Target, a polyketide cyclase: MSDIKEIANSFFEDCEVGKGWEVCKNYCLEDASFSSHAAPLLKTSTIEGYADWMQGVCSILPDCSYEIKSVTVDEDSKQVSFFAVFSGTHTEEGGPVPPTGLKGSVDYVYALEFSEDKIKHLTKIWNPHYFNKQIGWE

Starting binder, a minibinder of 68 residues: LEELIERRLGSIPPEELDALTSEELLREYVRRRMFLVMFVYEGFPAEEARRIAEEAVRRAVEERRAAQ

The site combines a helical surface of the target, including Trp53, Gly56, Val57 and Ile60, with loops carrying Lys43, Glu93 to Pro98, Trp137 and Glu138. The binder meets it mainly through its third helix. Nothing here is measured: the structures are predicted, and every verdict on binding is inferred from them. Each step alters the best design so far and is compared with it.

Problem: What does Tyr41His/Gly43Ser do to the starting binder?

Solution: Predicted affinity decreases sharply, and the variant has no reliable placement on the target. In the starting helix, Tyr41 rests against target Pro96 and Trp137 and hydrogen bonds to Glu138 and the Trp137 backbone. The shorter histidine may not span these partners, while serine may strain the binder loop at Gly43.

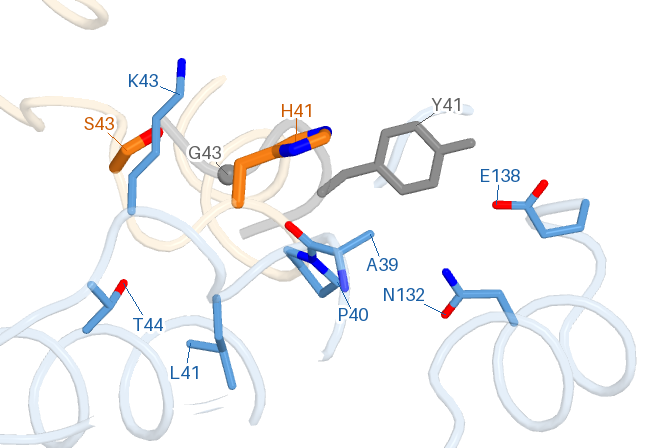
Tyr41His/Gly43Ser near target Pro40, Lys43 and Glu138, with old side chains gray, new ones orange and target residues blue. Only one of the repeated predictions is pictured each time, with dashes for its possible hydrogen bonds; the text goes by what most predictions agree on, which may be fewer bonds.

Problem: What about Tyr41Leu/Gly43Ser?

Solution: This pair is predicted to impair binding severely, leaving the complex uncertain. Leucine is hydrophobic but lacks tyrosine's flat ring and hydroxyl. Because both steps include Gly43Ser, either position could be responsible.

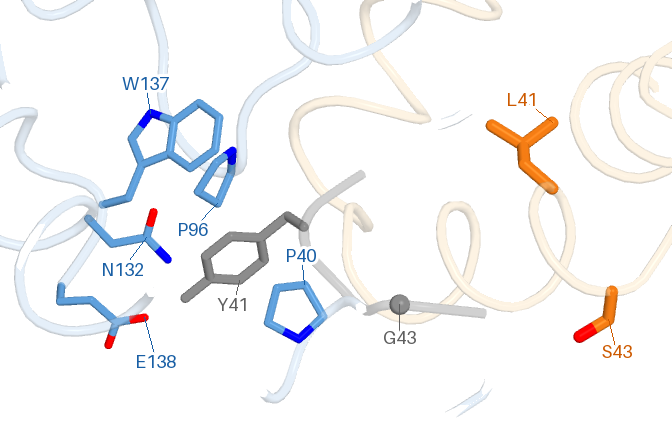
Tyr41Leu/Gly43Ser with target Pro96, Trp137 and Glu138.

Problem: How does Tyr29Phe/Val40Thr fare in the binder's third helix?

Solution: Predicted affinity falls steeply, and no dependable binding mode emerges. Binder Tyr29 only grazes target Glu93, whereas Val40 nestles against Gly56, Val57 and Ile60 and makes a backbone hydrogen bond to Trp53. Threonine keeps valine's shape but brings a hydroxyl to this nonpolar patch, the likelier cost.

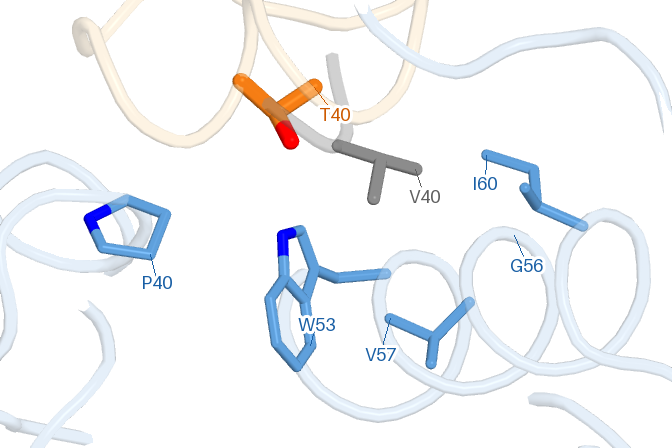
Val40Thr beside target Trp53, Gly56, Val57 and Ile60.

Problem: What follows from Phe39His/Val40Phe?

Solution: The mutations are predicted to impair binding greatly, with no trustworthy docking. Binder Phe39 lies on target Asp52 and Trp53, and histidine would make that contact more polar. Phenylalanine at 40 may be too bulky where valine sits so close to the target helix.

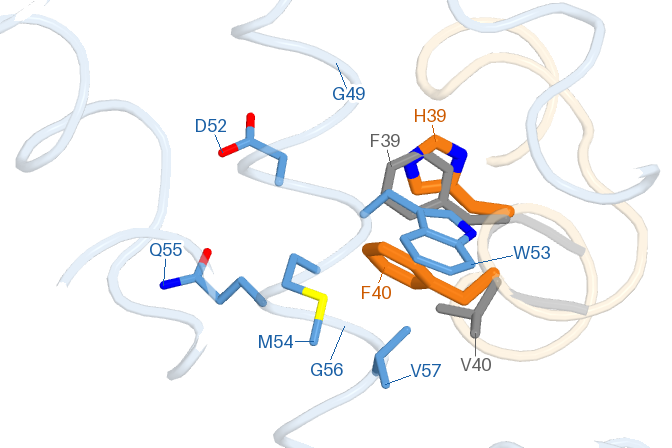
Val40Phe/Phe39His with target Asp52, Trp53, Gly56 and Val57.

Problem: What is the effect of Arg32Gln/Val40Thr?

Solution: There is a large decrease in predicted affinity, and the binder's position becomes unclear. Its Arg32 only brushes target Ser59 and Glu93, though the charge may help. Val40Thr has now fared badly with two different peripheral mutations, which suggests, without isolating the cause, that position 40 should stay nonpolar.

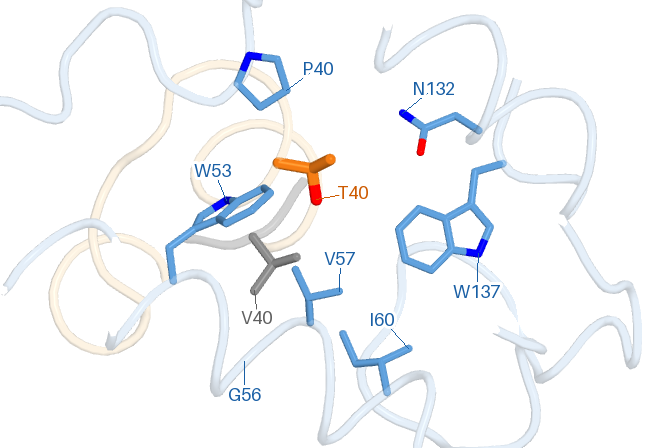
Val40Thr among target Trp53, Val57, Ile60 and Trp137.

Problem: How does the binder respond to Leu36Ala/Pro45Trp?

Solution: Predicted affinity drops a long way, and the model cannot settle on a complex. Binder Leu36 bridges Ile60 on the target helix and Gly94 in the loop, a gap alanine probably cannot fill. Tryptophan also replaces the rigid loop proline that touches target Lys43.

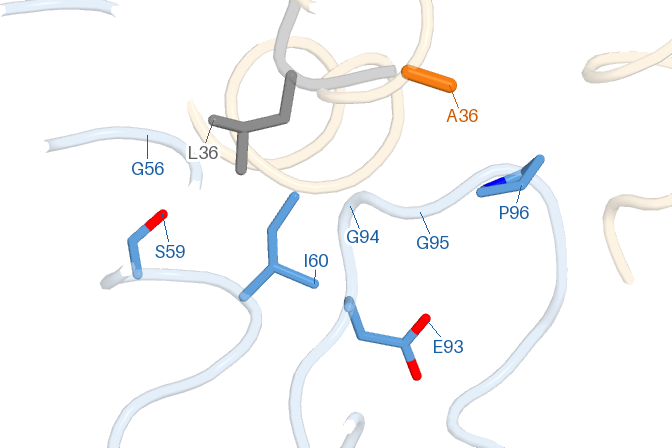
Leu36Ala facing target Ile60 and Gly94.

Problem: What happens with Phe39Leu/Tyr41Glu?

Solution: Binding is predicted to be much impaired, with no convincing orientation. The binder gives up one ring against target Trp53 and another against Pro96 and Trp137. Glutamate at 41 would also put negative charge near target Glu138, a plausible further penalty.

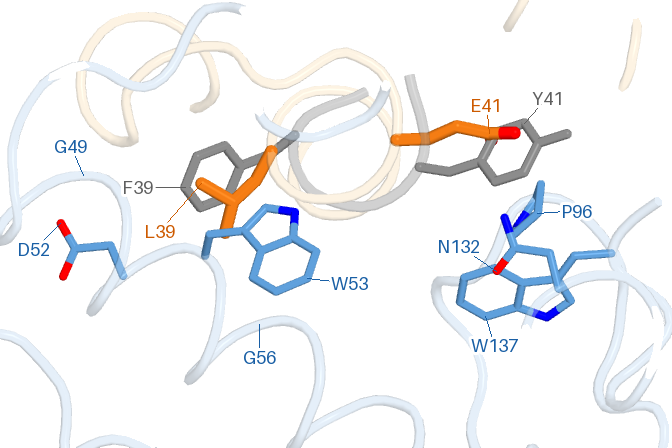
Phe39Leu/Tyr41Glu with target Asp52, Trp53, Pro96 and Trp137.

Problem: Three binder residues lie near target Glu93. What does Glu16Asn/Tyr29Asn/Arg33Asn do?

Solution: Predicted affinity decreases greatly, and the binding mode is unresolved. Replacing Glu16 removes a like charge near Glu93, but replacing Arg33 removes the salt bridge to it, which may matter more. Asparagine also suits helices poorly, and all three positions are helical.

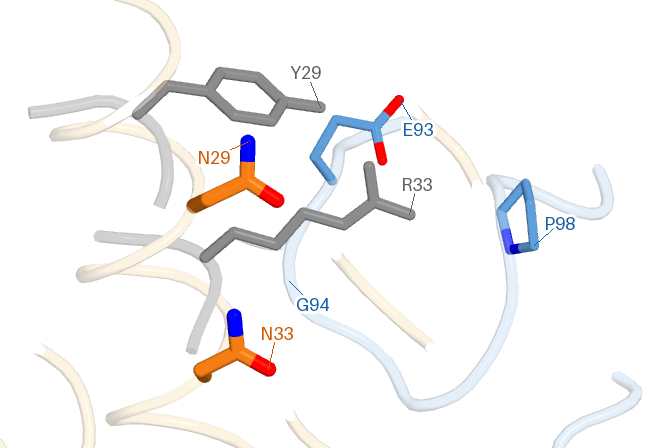
Arg33Asn/Tyr29Asn near target Glu93 and Gly94.

Problem: What comes of Val37Tyr/Phe39Trp/Tyr41Phe?

Solution: The trio is predicted to impair binding heavily and yields no credible complex. Binder Val37 hugs target Gly95 and Pro96, with a hydrogen bond between its backbone and that of Gly94. Tyrosine could push that loop away. Tryptophan adds bulk at 39 and phenylalanine removes the hydroxyl at 41, so the causes cannot be separated.

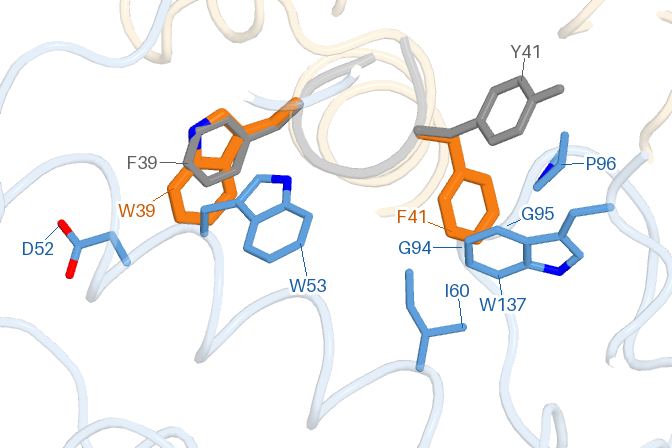
Tyr41Phe/Phe39Trp with target Asp52, Trp53, Pro96 and Trp137.

Problem: How does Ser11Val/Phe39Tyr compare with the best design so far?

Solution: Predicted affinity increases, and both mutations are carried forward. Ser11, in the binder's first helix, hardly reaches target Pro96 and Pro98, while valine presses against both and Val97, a good match for this nonpolar loop. Tyr39 keeps the contacts with target Asp52 and Trp53 and adds a hydrogen bond to the Gly49 backbone. Either could supply the gain.

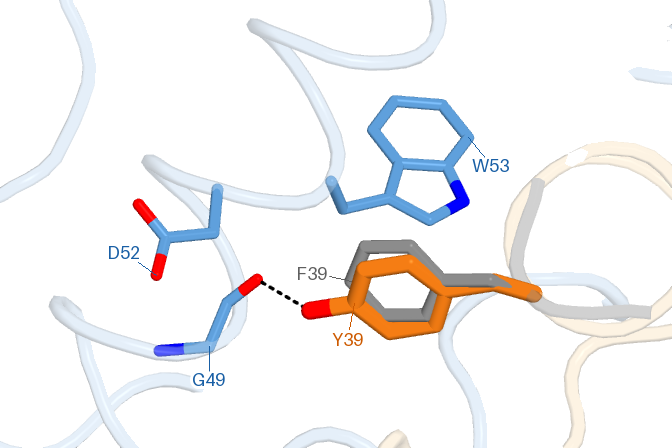
Phe39Tyr beside target Gly49, Asp52 and Trp53.

Problem: With Val11 and Tyr39 in the binder, what does Arg33Trp/Val37Ser do?

Solution: It is predicted to impair binding drastically, and no firm placement is found. Tryptophan cannot reproduce the salt bridge from Arg33 to target Glu93. Serine offers less nonpolar surface than Val37 to target Gly95 and Pro96, so both changes probably loosen the hold on one loop.

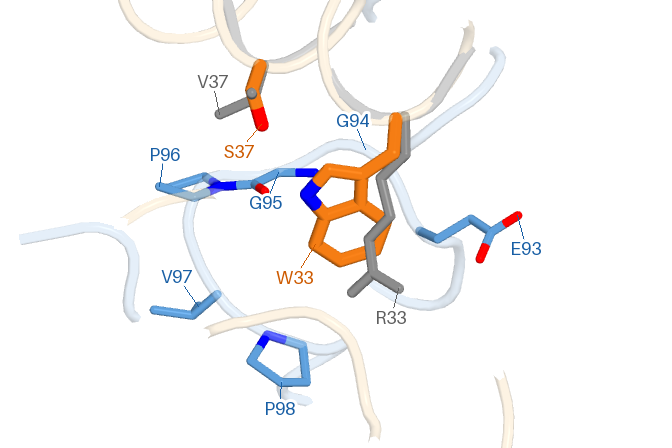
Val37Ser/Arg33Trp along the target loop from Glu93 to Pro98.

Problem: Each mutation in Arg8Lys/Val40Leu/Tyr41Trp keeps its chemical class. What results?

Solution: Predicted affinity decreases strongly, and the binder adopts a different pose in which none of the three new residues keeps steady contact. Before, Arg8 and Tyr41 touch target Pro96, and Val40 fits among Gly56, Val57, Ile60 and Trp137. Larger side chains at 40 and 41 may simply not fit.

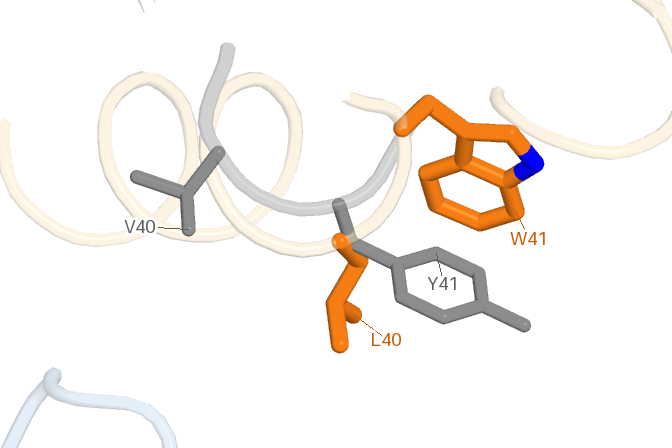
Val40Leu/Tyr41Trp, with no target residue near enough to be drawn.

Problem: What is the outcome of Tyr39Gln/Glu63Ala?

Solution: These mutations are predicted to improve binding and are kept. Gln39 still lies against target Trp53, but gives up the Asp52 contact and the hydrogen bond to Gly49. Position 63, in the binder's fourth helix, has no lasting target contact either way. The contacts do not explain the gain, though alanine may stabilize that helix. Evidently position 39 need not be aromatic.

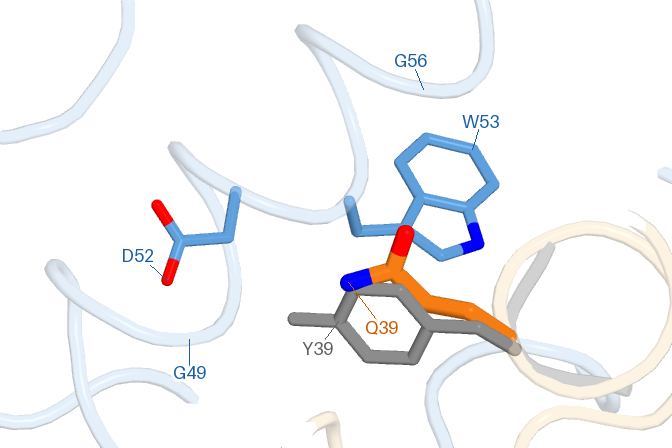
Tyr39Gln with target Gly49, Asp52, Trp53 and Gly56.

Problem: What does Arg8His/Tyr29Met/Glu62Ala do to this design?

Solution: Predicted affinity increases, making this the best design so far. Binder Arg8 by now only skims target Pro96, whereas His8 sits against it, and flat rings often pair well with proline. Met29 drops tyrosine's faint contact with target Glu93, and position 62 stays off the interface. His8 is a plausible contributor, but is not tested alone.

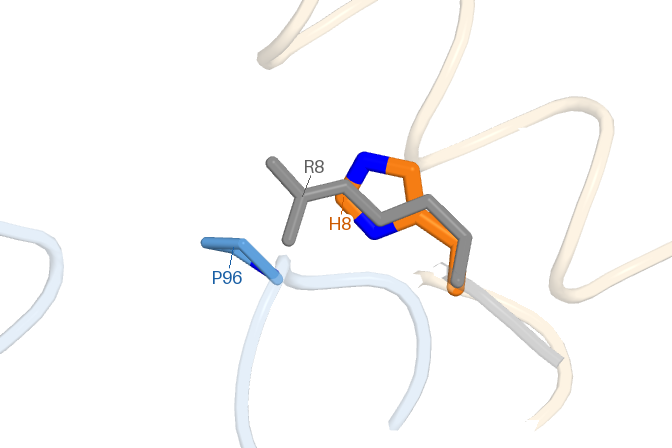
Arg8His next to target Pro96.

Problem: How does Arg33Lys/Gly43Ser/Pro45Glu perform?

Solution: A steep decrease in predicted affinity follows, with the docking left in doubt. Lysine keeps the charge of binder Arg33 but may pair less well with target Glu93. The binder loop near target Pro40 and Lys43 also loses both its glycine and its proline, which may alter its shape.

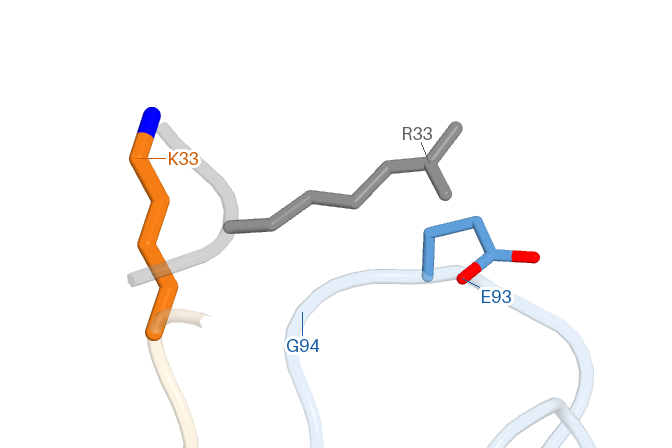
Arg33Lys facing target Glu93 and Gly94.

Problem: What happens when the binder receives Pro14Lys/Arg27Glu?

Solution: The pair is predicted to impair binding severely, and no reliable complex forms in the model. Neither original residue steadily touches the target, so contacts offer no explanation. Losing proline in the second helix or reversing a charge in the third might disturb the binder's own fold.

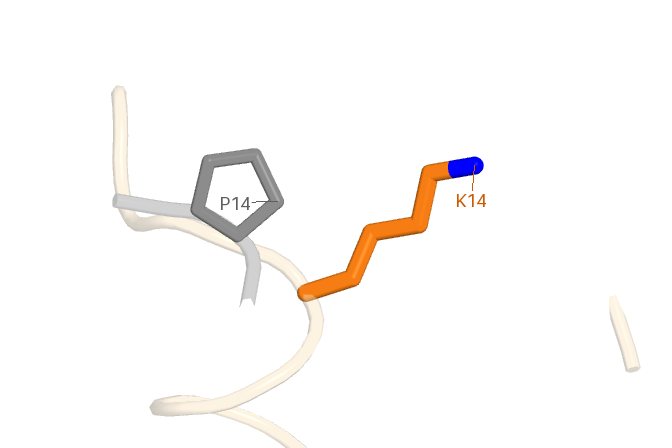
Pro14Lys, with no target residue near enough to be drawn.

Problem: What does Leu36Gly/Val40Ile do?

Solution: Predicted affinity decreases sharply. Binder Leu36 covers target Gly56, Ile60 and Gly94, but glycine only just reaches Gly94 and may weaken the helix. Ile40 retains valine's contacts and also leans on Trp53, so Gly36 is the likelier cause. Binder Arg32 gains a salt bridge to target Glu92 and contact with Glu93, and Glu42 a backbone hydrogen bond to Lys43. However, His8 and Val11 both lose target Pro96, and Val11 also loses Val97.

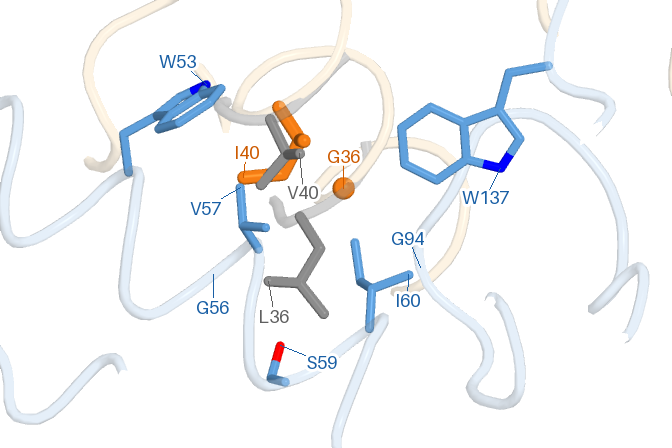
Val40Ile/Leu36Gly with target Trp53, Gly56, Ile60 and Gly94.

The best design overall comes from the Arg8His/Tyr29Met/Glu62Ala step and differs from the start by Arg8His/Ser11Val/Tyr29Met/Phe39Gln/Glu62Ala/Glu63Ala. Its predicted affinity is far higher, and its interface is modelled with confidence.

Final binder: LEELIERHLGVIPPEELDALTSEELLREMVRRRMFLVMQVYEGFPAEEARRIAEEAVRRAVAARRAAQ

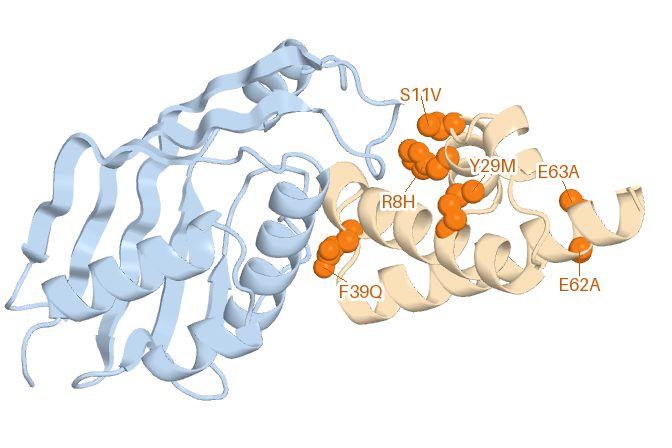
The whole final complex, with the target pale blue, the binder pale orange and side chains that differ from the start as orange spheres.

The predictions favor a binder whose third helix spans the target's helix and its Glu93 to Pro98 loop. That means leucine at 36 against target Ile60 and Gly94, a compact nonpolar residue such as valine at 37 and 40, tyrosine at 41 against Pro96 and Trp137, and arginine at 33 for the salt bridge to Glu93. From the first helix, His8 adds contact with target Pro96, and Val11 with Pro96 through Pro98. Binder position 39 is more permissive, accepting glutamine against target Trp53, and position 29 can do without its ring.

The predictions disfavor designs that shrink 36, put bulky or polar side chains at 37 or 40, or replace Arg33 or Tyr41. They also counsel caution with the binder's Gly43 and Pro45, and with Pro14 and Arg27 away from the interface. Since mutations always come in groups, these preferences remain inferences about each position.